The target is a transporter associated domain-containing protein from Micromonosporaceae.

Target sequence: MVRETDGALLLPGDFPLHDLPDVGVRLTFPLPRDYTTVAGLVLAGLGRLPTGPGDTVRLPGLTVEVVEVADRAVRRVRLRGPAAQC

Starting nanobody, numbered sequentially like the target: QVQLVESGGGLVQAGGSLRLSCAASGFTGPIRFAYWYRQAPGKEREWVAAIFRSDSDTRYADSVKGRFTISRDNAKNTVYLQMNSLKPEDTAVYYCNVIRADSGGLSDQYWGQGTQVTVSA

Structure prediction before any mutation:
Amino acid sequence: MVRETDGALLLPGDFPLHDLPDVGVRLTFPLPRDYTTVAGLVLAGLGRLPTGPGDTVRLPGLTVEVVEVADRAVRRVRLRGPAAQC
Amino acid sequence: QVQLVESGGGLVQAGGSLRLSCAASGFTGPIRFAYWYRQAPGKEREWVAAIFRSDSDTRYADSVKGRFTISRDNAKNTVYLQMNSLKPEDTAVYYCNVIRADSGGLSDQYWGQGTQVTVSA
């Protein structure tokens, strides 16, 4: 996990969704149970694999941007949320 | 132009039922996630119910479990909230929030204008 200078979190795609509170991201709404990682959340939100960097899922108080895709997998994302902002 | 319109609110006696609808228009792709929120006077907006892929993939706030049921009709692009055993504490403006993917790699959130639910003792 890397915190960027603008307050965003750079996370690996396999970062568990249940660990978001550990990095200061606390949501007031639930996420799908069938997806356990930030990469899975992106897939659920888009309904398909991202084609490249820049694809984005915007939820209330949480934005997840794809930073890196390799071998048809989301490798890194940029997370912005109310508790994750500086 | 994407629009969400809630309907079905109104005045009801305690113990009664209402069914809220949230109709989406101008969307070119399926609803990915849908949420109902509510905001009582003087309080912060709070999450009430969520539905994801299907009617079997739902979550509820503790305060409404067993009384409220969220559902969706993909053919009509509509989300519902069945509200039973209503209490005065359920009085609020109810908002629909929908997450939809577009063709350009963005899955974005949309909000309706709200529908008033008033439960009298």

Every structure here, and every gain, loss or tie in binding, is computed rather than measured.

The first mutant is Tyr35Arg/Asp108Gly. In the starting binder, Tyr35 of CDR1 rests against target Phe29 and Pro30 and hydrogen-bonds to the Pro30 backbone, while Asp108 of CDR3 forms a salt bridge with target Arg58. As long as this pair is included, the binder is predicted to fall far short of the start, which remains the current lead. The mutant cannot be placed reliably on the target, so its contacts are unknown. Putting a charge beside two nonpolar residues is one plausible cost.

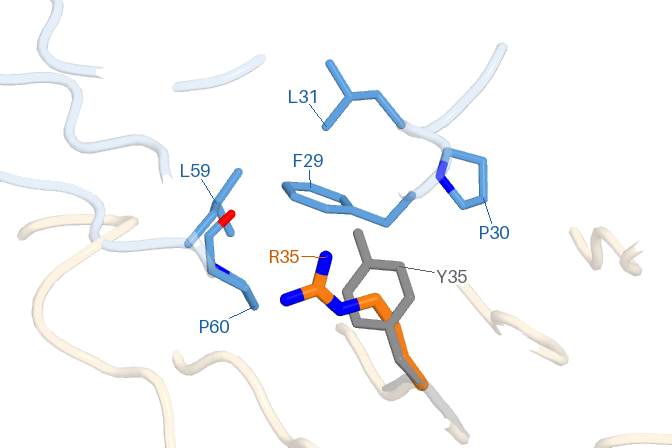
Tyr35Arg laid onto the starting pose near target Phe29 and Pro30, with the old side chain gray, the new one orange and target residues blue. These views use one predicted model apiece and draw its polar contacts as dashes; some don't hold up in repeat predictions, and the text doesn't count them.

Ile99Leu/Ser107Ala changes CDR3, where Ile99 touches target Leu59. Binder Ser107 lies against target Leu46 and Val57, hydrogen-bonds to the Gly45 backbone, and pairs backbone to backbone with Thr56 and Arg58. Following these replacements, the target is expected to be bound better, and the mutant becomes the current lead. Leu99 reaches target Gly45 and Val57 as well as Leu59, and Ala107 gives up only the bond to Gly45. Fuller nonpolar packing probably outweighs that loss, though neither replacement is tested alone.

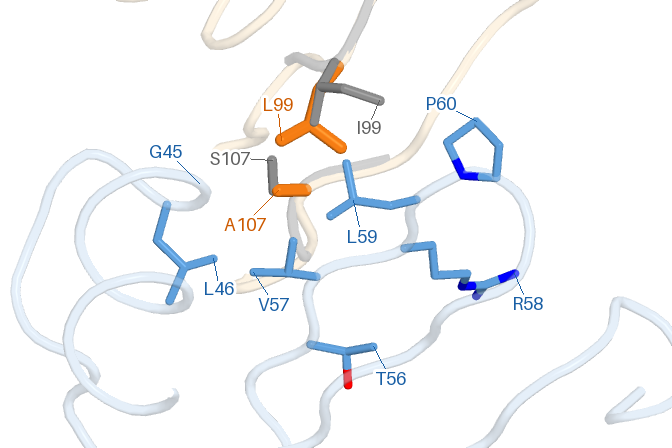
Ile99Leu/Ser107Ala among target Gly45, Leu46, Val57 and Leu59.

Leu106Ile/Asp108Tyr replaces a leucine lying on target Thr56 and Arg58, along with the aspartate paired with Arg58. This mutant should, by prediction, bind far less avidly than the current lead. Ile106 keeps the same neighbors, and Tyr108 touches target Arg58 without a salt bridge. Farther away, binder Arg32 loses its bond to target Ala44, and CDR2 loses polar contacts with target Arg33. That spread suggests a shift in the whole binder's fit beyond the missing charge pair.

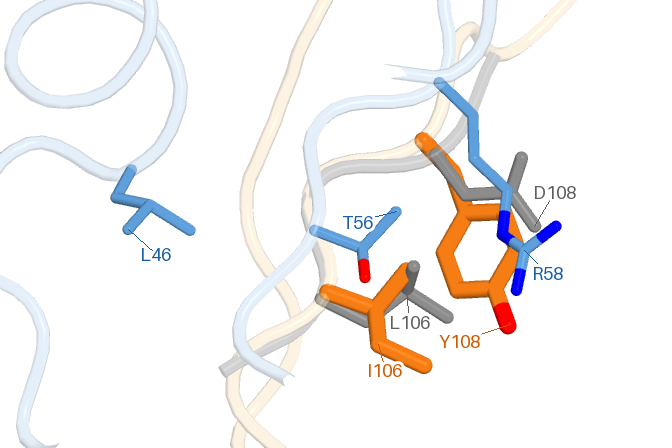
Leu106Ile/Asp108Tyr beside target Leu46, Thr56 and Arg58.

Gly104Pro/Gly105Ser/Gln109Asn also alters CDR3. Binder Gly104 only grazes target Arg48 and Asp55, Gly105 pairs with the target Thr56 backbone, and Gln109 runs along target Arg58 to Pro60, bonding to the backbone there. The trio, when placed in the current lead, shifts predicted binding favorably and is carried forward. Pro104 now leans on target Arg48 and Ser105 on Asp55, although binder Ala101 leaves target Leu46. Asn109 keeps its backbone pairing and moves its side-chain bond from target Leu59 to Arg58. Replacing two glycines may also steady the loop.

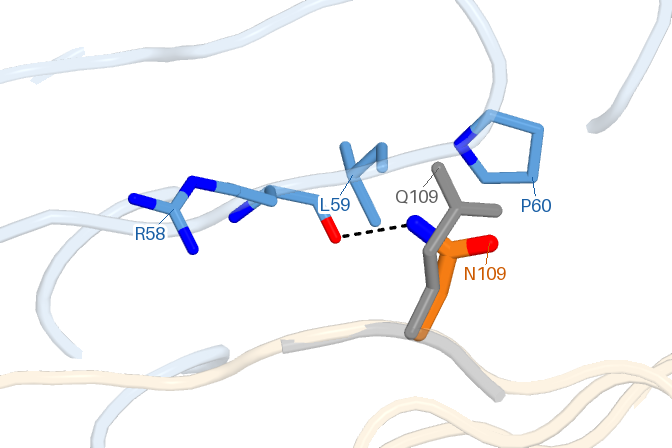
Gln109Asn alongside target Arg58, Leu59 and Pro60.

Next comes Asp57Leu/Leu99Asp/Leu106Ile. Asp57 of CDR2 forms a salt bridge with target Arg33 while sitting near the like-charged Asp34. Binder Leu99 covers target Gly45, Val57 and Leu59, and Leu106 touches target Thr56. The computed verdict is sharply reduced binding. Leu57 rests on target Asp34, while Asp99 and Ile106 hardly reach the target. A carboxylate facing a nonpolar patch is the likeliest problem, since it sheds water with little in return, but the other replacements may contribute.

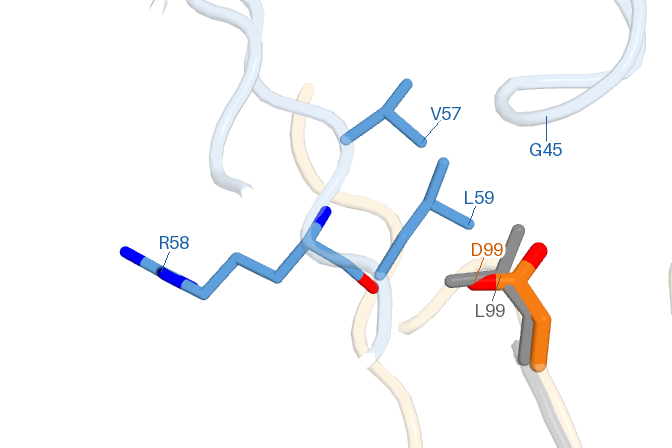
Leu99Asp facing target Gly45, Val57, Arg58 and Leu59.

Leu99Asn/Ser105Gly replaces the same leucine on that nonpolar patch, plus the serine touching target Asp55. The pair is a large predicted loss for binding. Asn99 bonds to the target Arg58 backbone and still meets Leu59, but lets go of Gly45 and Val57. Gly105 leaves target Asp55, and binder Asn109 loses its backbone pairing with target Arg58. A new hydrogen bond at position 99 seems a poor substitute for hydrophobic coverage.

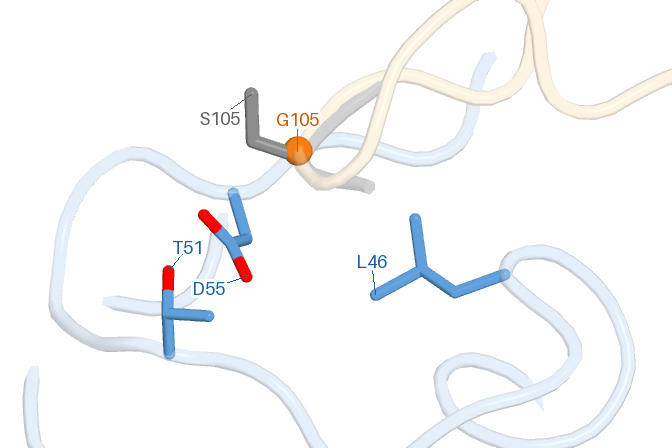
Ser105Gly near target Leu46, Thr51 and Asp55.

In Ser105Met/Leu106Met/Asn109Phe, the outgoing serine and leucine touch target Asp55 and Thr56, and the asparagine bonds to the target Arg58 backbone through both its main chain and its side chain. As long as these replacements are present, the binder is expected to underperform the current lead badly. All three new side chains find contact with the target, but Phe109 makes neither hydrogen bond. Added bulk probably cannot make up for loosening this end of the paired strand.

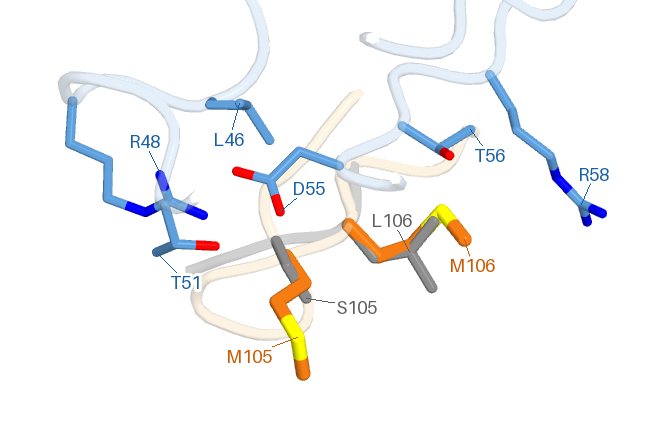
Ser105Met/Leu106Met beside target Asp55, Thr56 and Arg58.

Arg59Tyr/Asp108Val removes two charges. Arg59 of CDR2 lies on target Pro30 and the like-charged Arg33 and bonds to the Leu31 backbone, while binder Asp108 pairs with target Arg58. Following this change, the target is predicted to be bound about as well as by the current lead, which stays in place. Tyr59 keeps the packing and bonds to the target Arg33 backbone instead, and Val108 scarcely reaches target Arg58. Either the salt bridge is dispensable, or relief of the arginine repulsion offsets its loss.

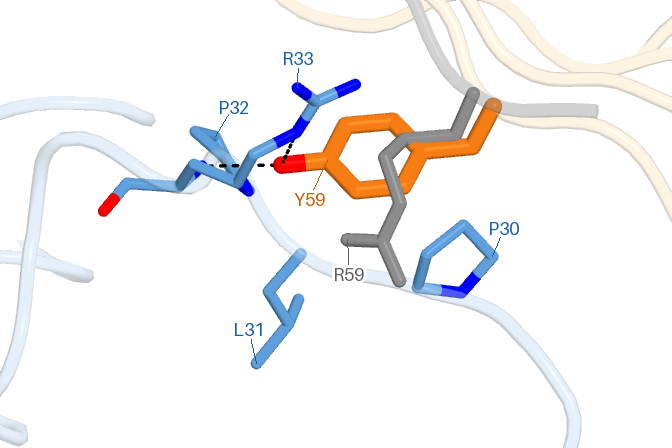
Arg59Tyr along the target loop from Pro30 to Arg33.

Pro30Asn/Phe52Tyr changes the binder's own Pro30, a CDR1 residue with no lasting target contact, and Phe52 of CDR2, which covers target Pro30, Leu31 and Pro32. The mutant should bind more avidly, according to the prediction, and becomes the current lead. Tyr52 stays on target Leu31 and Pro32 and adds a hydrogen bond to the target Pro30 backbone. That bond is the natural explanation, though Asn30, still without steady contact, could help by changing the shape of CDR1.

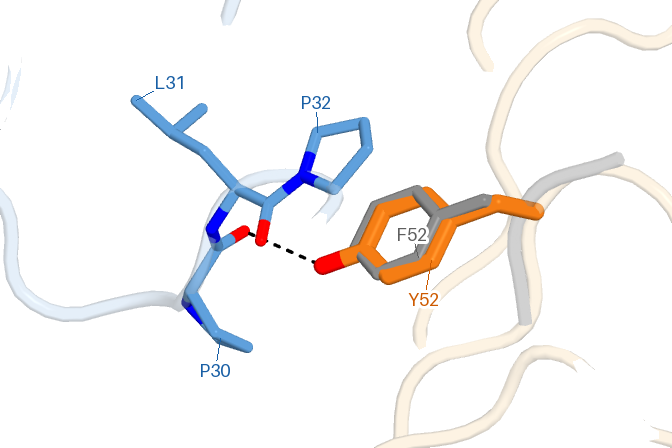
Phe52Tyr against target Pro30, Leu31 and Pro32.

Phe33Leu/Ala107Val involves a CDR1 ring nestled among target Pro32, Leu41, Ala44, Gly45 and Leu59, and the strand-paired alanine beside target Val57. Placed in the current lead, the pair shifts modelled binding very unfavorably. Leu33 merely brushes target Ala44. Val107 adds contact with target Gly45 and Leu46, but binder Arg32 and Leu99 both come off Gly45, and Arg32 loses its bond to target Ala44. Leucine probably underfills the ring's site, and valine may crowd the target helix.

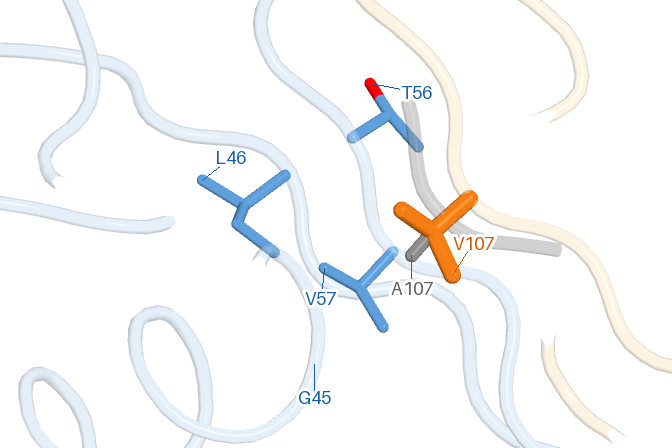
Ala107Val among target Gly45, Leu46, Thr56 and Val57.

Tyr35Trp/Asp57His replaces the tyrosine that holds target Phe29 and Pro30 and the aspartate near target Asp34. The predicted verdict is essentially unchanged binding, so neither replacement is kept. Trp35 trades target Pro30, hydrogen bond included, for Leu59 and Pro60, and His57 makes little contact. Binder Tyr37 gains a bond to target Thr28, while binder Phe33, Asn109 and Trp111 each lose some packing. The gains and losses appear to cancel.

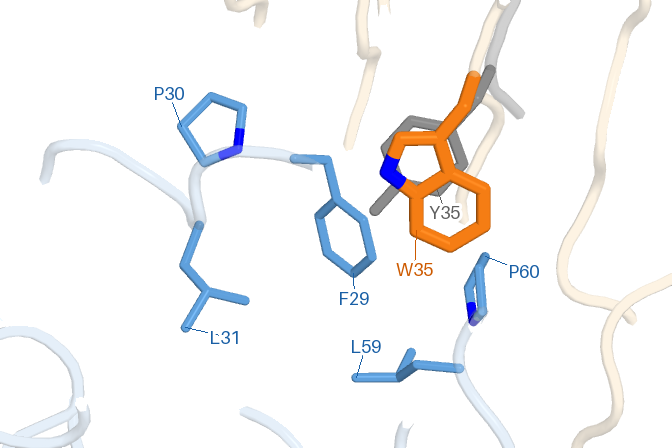
Tyr35Trp near target Phe29, Pro30, Leu59 and Pro60.

Phe33Leu/Arg53Tyr again swaps the ring lying between target Pro32, Leu59 and the helix, this time with a CDR2 arginine that only skims target Asp34. The combination is a predicted loss for binding. Leu33 has just a glancing contact with target Leu59, as does Tyr53 with target Tyr35 and Ala44. Binder Asp57 gains contacts with target Arg33, including a salt bridge, but binder Tyr35 loses its bond to target Pro30. Both Leu33 mutants shed the ring's packing, which points to a shared cause.

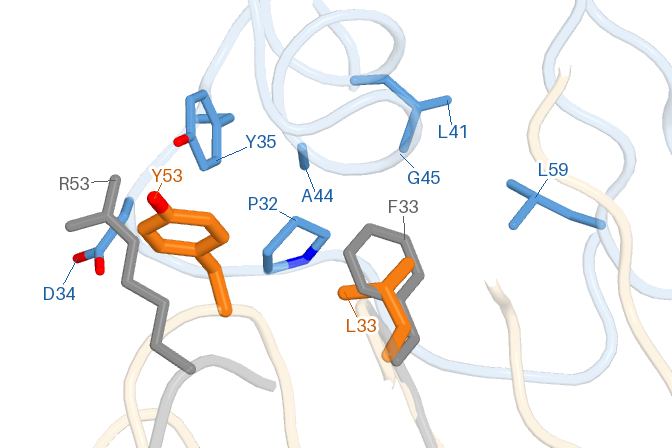
Phe33Leu/Arg53Tyr with target Pro32, Asp34, Tyr35, Ala44 and Leu59.

Tyr52Asn/Asn97Tyr/Asn109Asp alters the tyrosine on target Pro30 to Pro32, a CDR3 asparagine just within reach of target Pro60, and the asparagine bonded to the target Arg58 backbone. This mutant is expected to bind much less avidly than the current lead. No dependable bound structure emerges, so contacts cannot explain the result. Disturbing two hydrogen-bonding positions at once may be too much.

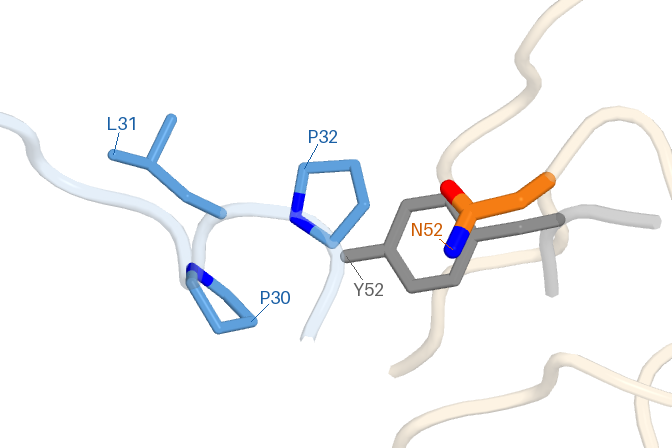
Tyr52Asn with target Pro30, Leu31 and Pro32.

Tyr35Phe/Pro104Leu removes the hydroxyl that bonds to the target Pro30 backbone and the proline resting on target Arg48. Following these replacements, the target is predicted to be bound far worse. Phe35 moves from target Pro30 toward Leu59 and Pro60, and binder Phe33 and Trp111 lose some packing. Leu104 still touches target Arg48 and adds a backbone bond to it. Trp35 rearranges similarly in a mutant that ties, so the missing hydroxyl is an incomplete explanation. The smaller ring may compensate less well, or the loop may miss proline's rigidity.

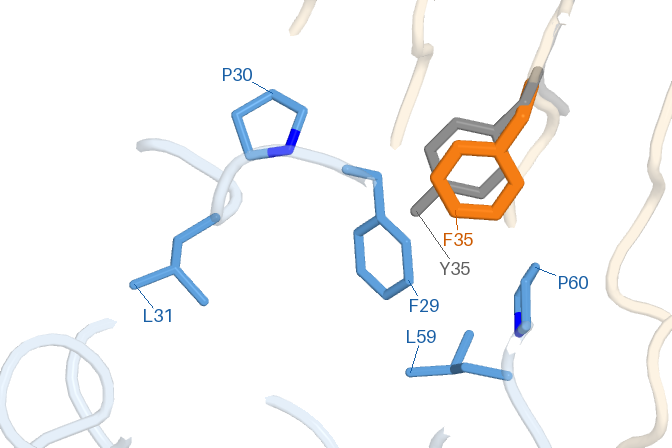
Tyr35Phe near target Phe29, Pro30, Leu59 and Pro60.

Phe33Tyr/Pro104Gly adds a hydroxyl to the ring facing target Leu41, Ala44 and Gly45, and again replaces the proline on target Arg48. By the computed estimate, this mutant should bind far less avidly than the current lead. Tyr33 keeps target Pro32, Ala44 and Leu59 but loses Leu41 and Gly45, and Gly104 exchanges packing for a backbone bond to target Arg48. The hydroxyl probably fits poorly in this nonpolar site, and a more flexible CDR3 may add to the cost.

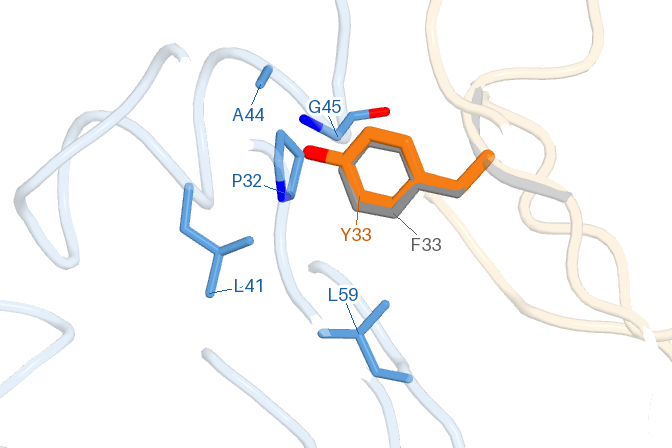
Phe33Tyr among target Pro32, Leu41, Ala44, Gly45 and Leu59.

Tyr52Val/Asp108Ala replaces the tyrosine bonded to the target Pro30 backbone and the aspartate paired with target Arg58. Introduced into the current lead, it shifts predicted binding strongly for the worse. Val52 still touches target Pro30 to Pro32 but offers no hydrogen bond, Ala108 hardly meets target Arg58, and binder Phe33 slips off target Gly45. Since Arg59Tyr/Asp108Val tolerates losing the salt bridge, the missing tyrosine is the likelier cause.

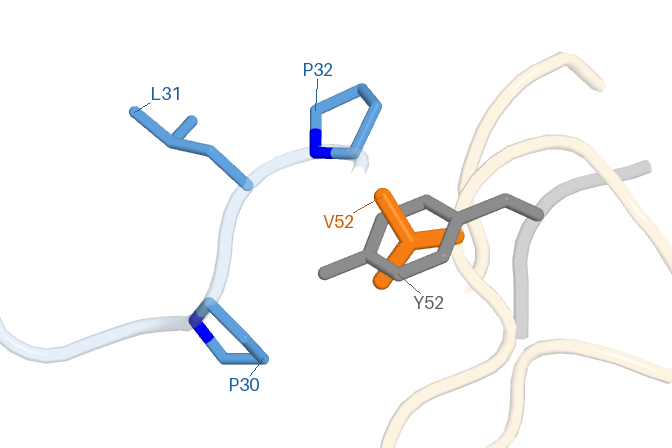
Tyr52Val against target Pro30, Leu31 and Pro32.

The best design overall carries Pro30Asn/Phe52Tyr/Ile99Leu/Gly104Pro/Gly105Ser/Ser107Ala/Gln109Asn. It is predicted to bind far better than the start, with a confidently modelled interface.

Final sequence: QVQLVESGGGLVQAGGSLRLSCAASGFTGNIRFAYWYRQAPGKEREWVAAIYRSDSDTRYADSVKGRFTISRDNAKNTVYLQMNSLKPEDTAVYYCNVLRADSPSLADNYWGQGTQVTVSA

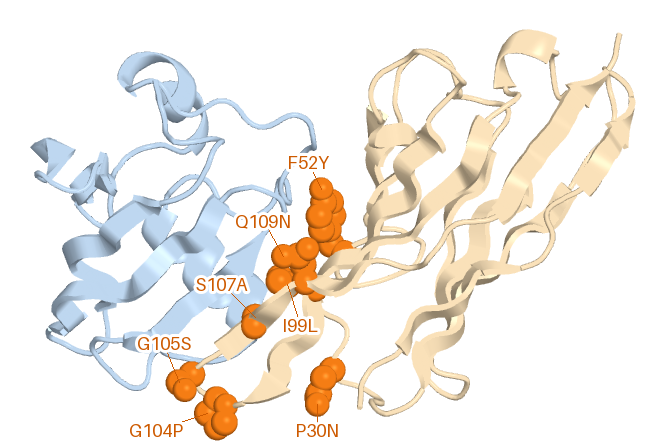
The final complex, with the target pale blue, the binder pale orange and side chains that differ from the start as orange spheres.

The predictions favor a binder whose CDR3 pairs backbone to backbone with target Thr56 and Arg58 through positions 105, 107 and 109. Compact side chains do best there, namely Ser105, Ala107 and Asn109, with Pro104 ahead of them against target Arg48. The nonpolar surface formed by the target helix, Val57 and Leu59 is best covered by binder Phe33 and Leu99. Along the target loop from Phe29 to Pro32, the preference is for aromatic residues that can also bond to the backbone, as binder Tyr35 and Tyr52 do.

There seems to be some freedom at binder positions 35, 57, 59 and 108, since Tyr35Trp/Asp57His and Arg59Tyr/Asp108Val are both predicted ties. Even so, Asp108 opposite target Arg58 is the safer choice. The predictions disfavor mutants with a polar residue at 99, leucine or tyrosine at 33, arginine or phenylalanine at 35, a small side chain at 52, phenylalanine or aspartate at 109, or leucine or glycine in place of Pro104. Every replacement is tested in combination, so these preferences for single positions remain inferences.